Client: My target is a polyketide synthase: MHHALIVARMAPQSAQDIAGVFAASDRGELPHLVGVTQRSLFQFGDVYMHFIEAEQDPGPAIAKVTGHPEFVDISRKLEAYVSPYDPQTWRSPRDAMARCFYHWERD
My starting nanobody is: QWQLVESGGGLVQAGGSLRLSCTASGFDIEFFFVGWYRQTAGNEREWVAFINPYGDTQYADSVKGRFTISRDNAKNTVYLQMNSLKPEDTAVYYCAAQDPYVFRRSWGQGTPVTVSS

Here is the predicted structure of the unmutated complex.
Amino acid sequence: MHHALIVARMAPQSAQDIAGVFAASDRGELPHLVGVTQRSLFQFGDVYMHFIEAEQDPGPAIAKVTGHPEFVDISRKLEAYVSPYDPQTWRSPRDAMARCFYHWERD
Amino acid sequence: QWQLVESGGGLVQAGGSLRLSCTASGFDIEFFFVGWYRQTAGNEREWVAFINPYGDTQYADSVKGRFTISRDNAKNTVYLQMNSLKPEDTAVYYCAAQDPYVFRRSWGQGTPVTVSS
């Protein structure tokens, strides 16, 4: 299993709107096309945290679906609510990825 | 400032070729999903082609075999090579860069292409 944690800013009152967009999209084809097995969205103040567990590396898998109508639709809707964590240092999608610096699993 | 600038449009006869350029400043275009779109008066923008950070490409059926999208990371530029042009390809061409994680999109101002009979 692959894990990713995306960190960004969010409009503080937008949690229900964001959740609604993903809830609708997660009933569609995108989770199966990407291989997403879990999605969790967390808010801390204006900080947006998006956890993904997937059967494959989510980076390349997401890249293959960016032209899909469902992906275009969620991107259009979420653009109003989500933004880079620090716009002055953000240069690429990878700058939104948290670095995993410790991992433990129970056997 | 995040900017995209299209160039390379112009007037060309049917059967001719043009190469459009989309140059980014303020961000690294190689890590984004970049698409070319086109628009005629009174209509919505039509998707033409995509290139992703891994080099995979996709094309609209109307341009497959005639148009090629490519990227030059050293120049921070995405190209659309348009061959065997038809009058129906006449439009304003826009590029857009899209981030799949924070959903940010940047659009260029467009470059007009006219294909005459």
How does it sit?

Consultant: Every structure and binding outcome here is computed rather than measured. Numbering is sequential along each chain, not by an antibody scheme. The binder's CDR3 lays Pro100, Tyr101, Val102 and Phe103 against a largely nonpolar surface. CDR1 follows the target from Trp90 to Arg94, and CDR2 covers its stretch from Gly59 to Gly67.

Client: Changing phenylalanine 31 to tryptophan would impair recognition. True?

Consultant: Not true; predicted recognition stays steady. Both CDR1 rings touch the target's Ser92 and Arg94. Tryptophan loses target Pro93, and binder Gly26 loses a backbone hydrogen bond, at little apparent cost. The starting design remains the parent.

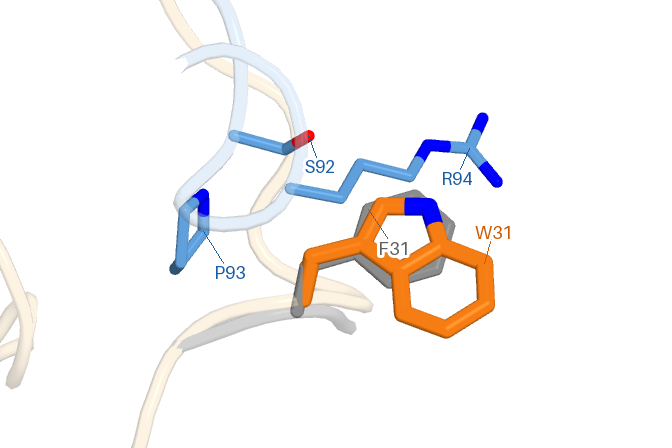
Phenylalanine 31 (gray) to tryptophan (orange), with target Ser92, Pro93 and Arg94 (blue). Here and below, any dashes link polar atoms that lie close in one sampled model; the text goes by what most predictions agree on, which may be fewer bonds.

Client: Does aspartate 28 to glutamate impair binding?

Consultant: No; predicted binding is left intact, and the parent stays. Either CDR1 residue bonds backbone to backbone with target Arg91, so side-chain length probably matters little.

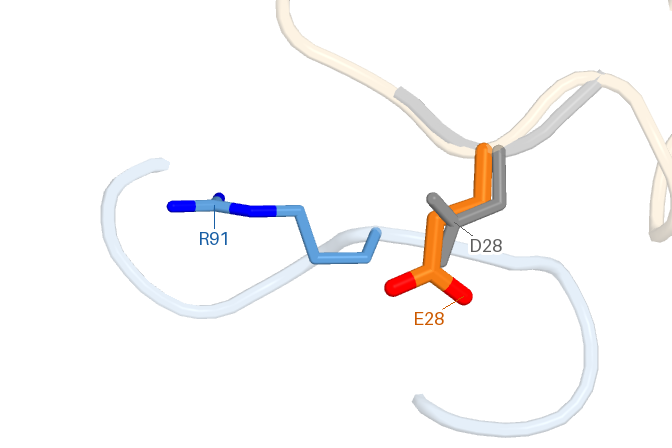
Aspartate 28 to glutamate, beside target Arg91.

Client: How does binding shift, if at all, with valine 102 to aspartate?

Consultant: It shifts downward in the prediction. Valine rests against target Ser83, Pro84 and Trp90, whereas the mutant cannot be placed reliably. Burying a charge there is probably costly.

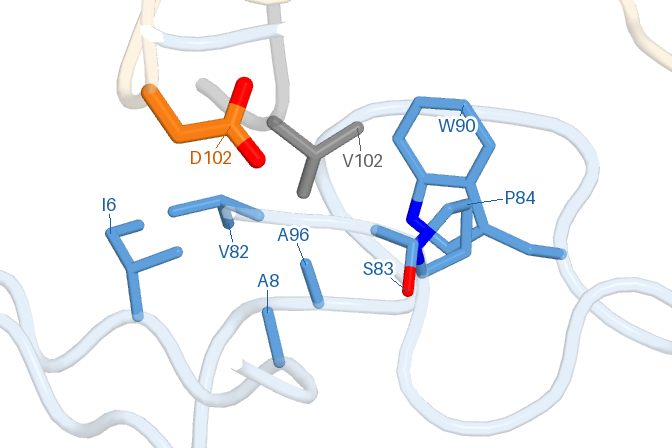
Valine 102 to aspartate, near target Ser83, Pro84 and Trp90.

Client: What does phenylalanine 33 to leucine do?

Consultant: It greatly strengthens predicted binding, and this mutant becomes the parent. The CDR1 side chain keeps target Thr66 and trades Ala63 for Gly67. Binder Phe50 now reaches target Val72, and binder Gln58 reaches Gly67, though binder Gln98's hydrogen bond to target Ser75 gives way to simple contact. The smaller leucine may let its neighbors settle closer.

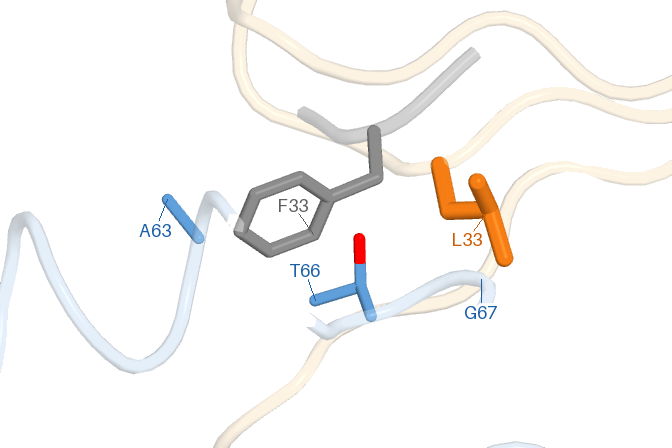
Phenylalanine 33 to leucine, with target Ala63, Thr66 and Gly67.

Client: Would ordering phenylalanine 50 to glycine give me a better binder?

Consultant: No, a far worse one is predicted. Without its ring, this CDR2 position leaves target Val72, and binder Leu33 slips from target Gly67. A new hydrogen bond from binder Asp99 to target Trp90 apparently cannot make up for the missing nonpolar surface.

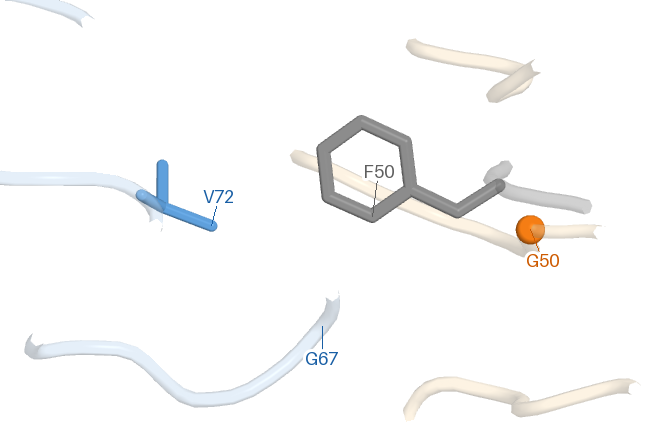
Phenylalanine 50 to glycine, with target Gly67 and Val72.

Client: Is the aspartate 56 to methionine mutant a stronger binder?

Consultant: No, it is expected to bind about as well, so aspartate stays. In CDR2, a salt bridge with target Lys64 becomes packing against the same lysine, while binder Gln98 regains its hydrogen bond. The exchange looks roughly even.

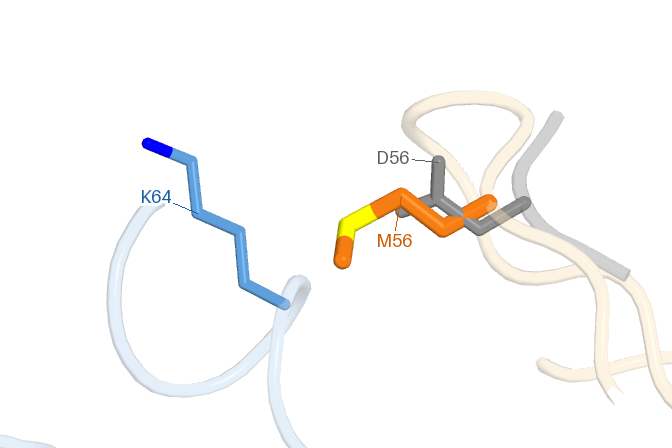
Aspartate 56 to methionine, beside target Lys64.

Client: Asparagine 52 to leucine would impair recognition. True?

Consultant: Not true; modelled recognition improves, making this the parent. Both CDR2 residues only graze target Ala63, Lys64 and Thr66. Leucine also brushes target Gly67, and binder Val102 gains target Ala8, but these small differences do not clearly explain the gain.

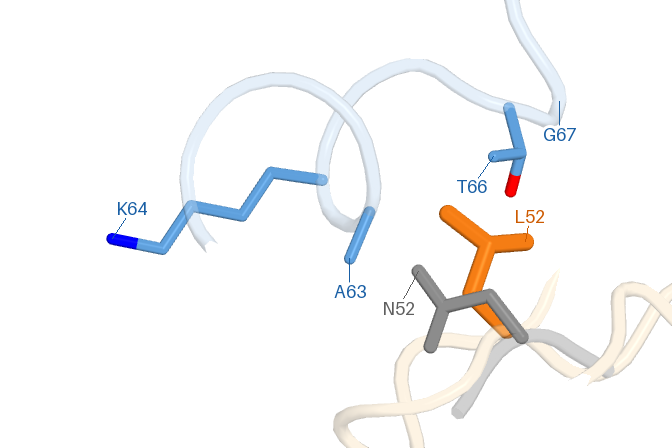
Asparagine 52 to leucine, with target Ala63, Lys64, Thr66 and Gly67.

Client: Does phenylalanine 31 to isoleucine impair binding?

Consultant: Yes, predicted binding is severely impaired. Isoleucine keeps target Pro93 and adds Ser92, so its own contacts do not explain it, but binder Phe27 loses target Arg91. Since tryptophan is tolerated, a flat ring may support this loop better than a side chain that branches near the backbone.

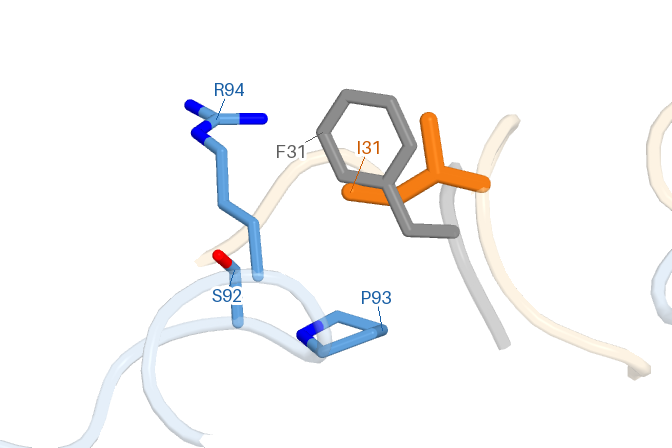
Phenylalanine 31 to isoleucine, with target Ser92, Pro93 and Arg94.

Client: Can you tell me how binding shifts with glutamine 58 to tyrosine?

Consultant: Computed binding shifts sharply downward. This CDR2 glutamine lies against target Gly67 and hydrogen-bonds to its backbone; tyrosine finds no lasting contact. Binder Leu33 and Phe50 also lose Gly67, and Phe50 loses target Val72, suggesting that the bulky ring disturbs the whole patch.

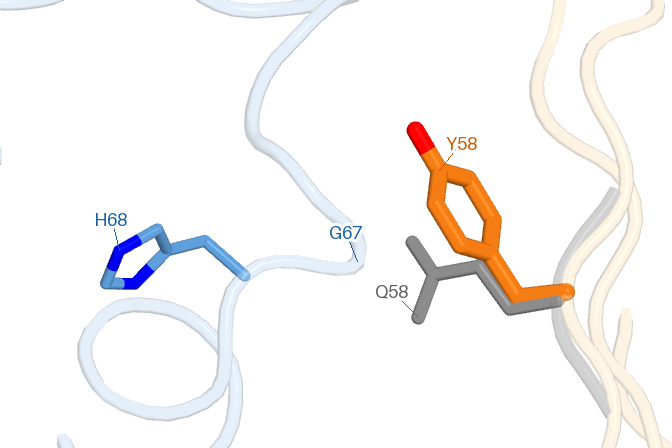
Glutamine 58 to tyrosine, with target Gly67 and His68.

Client: What does phenylalanine 32 to glutamine do to binding?

Consultant: It strengthens predicted binding, and the change is carried forward. The CDR1 ring contacts target Trp90, Ser92 and Pro93, while glutamine only skims Trp90 and Pro93. However, binder Trp2 gains target Pro84 and Pro87, and binder Phe27 gains Trp90. Removing one ring may make room for others, outweighing losses such as binder Gln58's hydrogen bond.

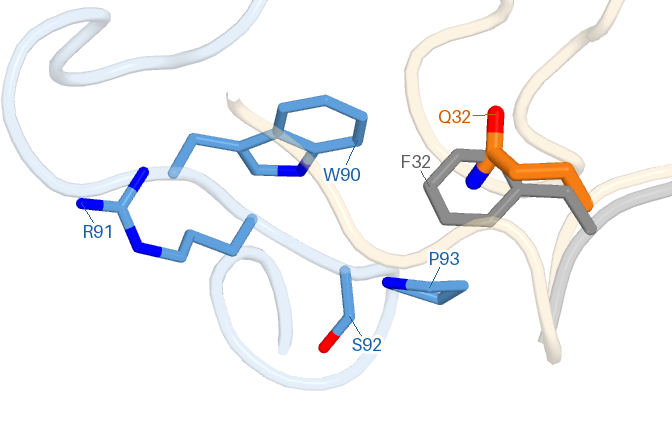
Phenylalanine 32 to glutamine, with target Trp90 through Pro93.

Client: Would ordering phenylalanine 103 to leucine give me a better binder than I have now?

Consultant: No, a much worse one, by prediction. The parent's ring lies against target Ser75, Leu78, Glu79 and Val82, and the mutant has no dependable placement. Leucine is also nonpolar, so the ring's size and shape probably matter.

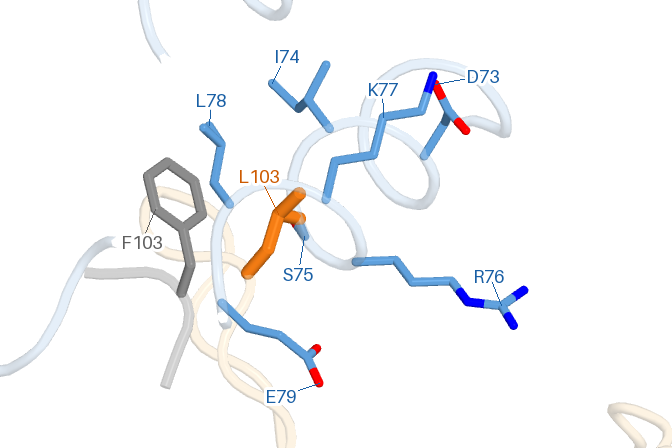
Phenylalanine 103 to leucine, overlaid on the parent's pose near target Ser75, Leu78 and Glu79.

Client: Is the tyrosine 101 to glycine mutant stronger?

Consultant: No, it is predicted to be far weaker. Tyrosine spans target Ile6, Ile62, Pro93 and Met97; with glycine, the binder's position is uncertain. The change likely empties a hydrophobic pocket and loosens CDR3.

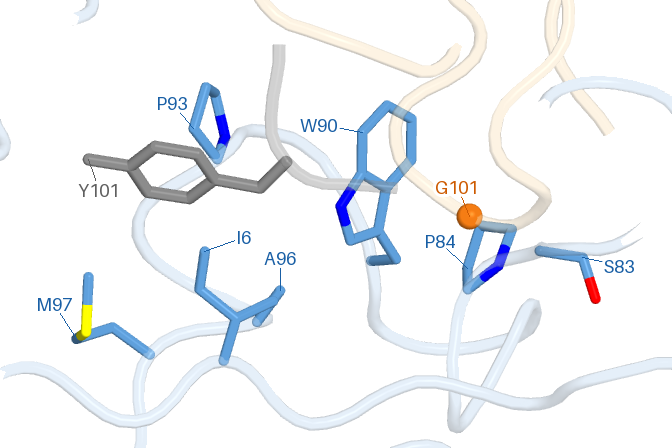
Tyrosine 101 to glycine, overlaid on the parent's pose near target Ile6, Pro93 and Met97.

Client: Glycine 26 to alanine would impair recognition. True?

Consultant: Not true; computed recognition stays steady, and the parent is retained. Glycine's backbone hydrogen bond to target Arg91 gives way to glancing contact with Trp90 and Arg91, so that CDR1 bond seems dispensable.

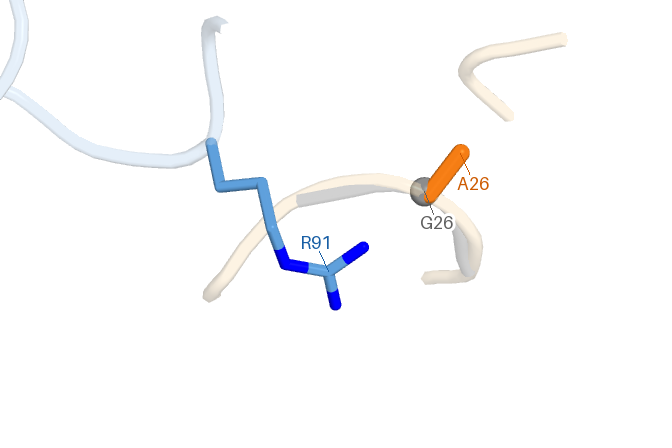
Glycine 26 to alanine, beside target Arg91.

Client: Does valine 102 to threonine impair binding?

Consultant: Yes, heavily, in the model. Valine now touches target Ala8, Pro84 and Trp90; threonine keeps Pro84 and adds Ser83 but loses the other two. Binder Asp99 also leaves target Pro93. Threonine merely swaps a methyl for a hydroxyl, so, as with aspartate, polarity is the likely problem.

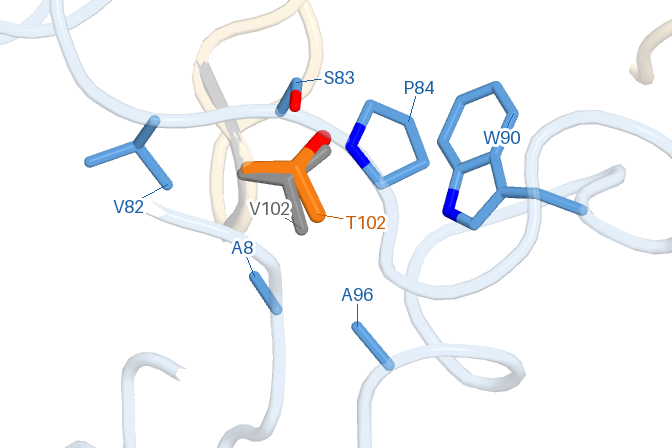
Valine 102 to threonine, near target Ala8, Ser83, Pro84 and Trp90.

Client: How does binding shift, if at all, with phenylalanine 103 to lysine?

Consultant: Predicted binding falls steeply, and no trustworthy arrangement emerges. A flexible, charged chain, like leucine before it, presumably cannot replace the broad ring against target Leu78 and Val82, even with the target's acidic Glu79 nearby.

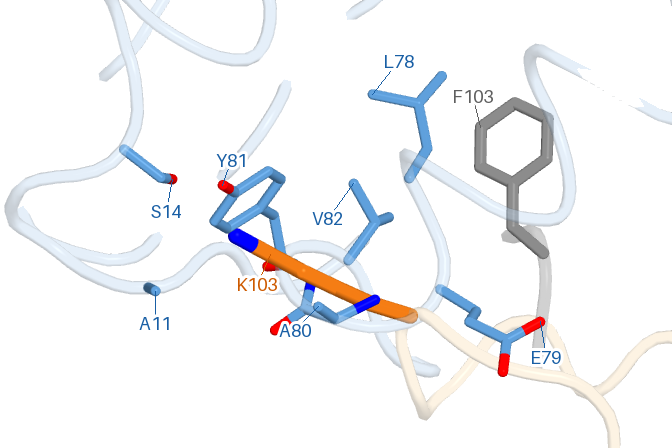
Phenylalanine 103 to lysine, overlaid on the parent's pose near target Leu78, Glu79 and Val82.

Client: What does proline 53 to alanine do?

Consultant: Nothing notable; modelled binding holds steady, and proline stays. It contacts target Ala63 and Thr66 from CDR2, whereas alanine just brushes Ala63. Binder Gln58 regains its hydrogen bond to target Gly67, perhaps compensating.

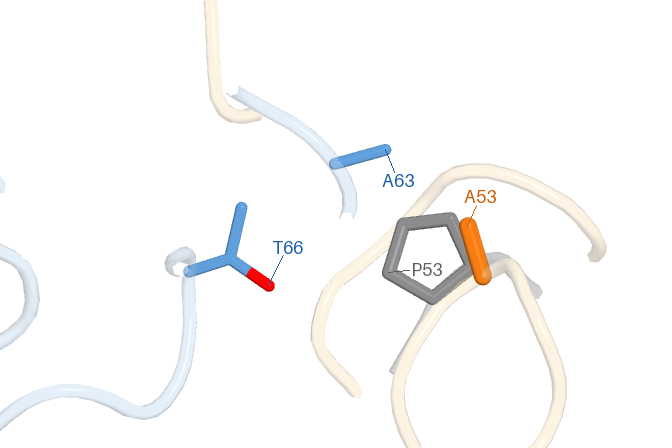
Proline 53 to alanine, with target Ala63 and Thr66.

Client: Which design ranks best overall?

Consultant: The one combining phenylalanine 33 to leucine, asparagine 52 to leucine and phenylalanine 32 to glutamine. It has a confidently modelled interface and is predicted to bind far better than the start: QWQLVESGGGLVQAGGSLRLSCTASGFDIEFQLVGWYRQTAGNEREWVAFILPYGDTQYADSVKGRFTISRDNAKNTVYLQMNSLKPEDTAVYYCAAQDPYVFRRSWGQGTPVTVSS

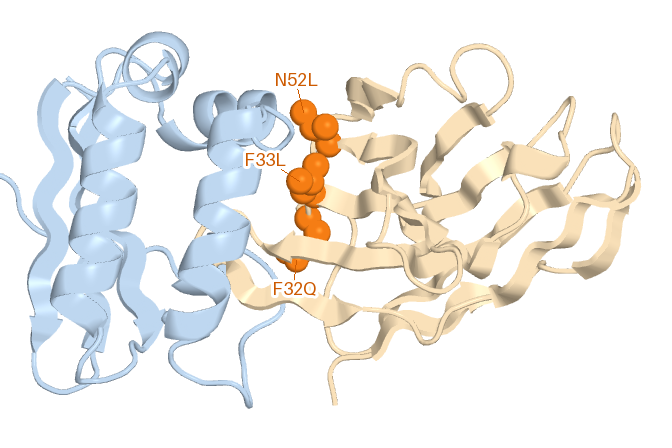
The final complex, with the target pale blue, the binder pale orange and the changed side chains as orange spheres.

Client: What does this target want from a binder?

Consultant: The predictions favor a hydrophobic CDR3 core: Tyr101 against target Ile6, Ile62 and Met97, nonpolar Val102 against target Pro84 and Trp90, and aromatic Phe103 against target Leu78 and Val82. Around the target's Gly67, they favor a binder with leucines at 33 and 52, phenylalanine at 50 and glutamine at 58. Near the target's Pro93, they prefer an aromatic ring at binder position 31 but glutamine over phenylalanine at 32.

Binder positions 26, 28, 53 and 56 tolerate the changes tried. The predictions argue against glycine at 50 or 101, polarity at 102, leucine or lysine at 103, isoleucine at 31 and tyrosine at 58.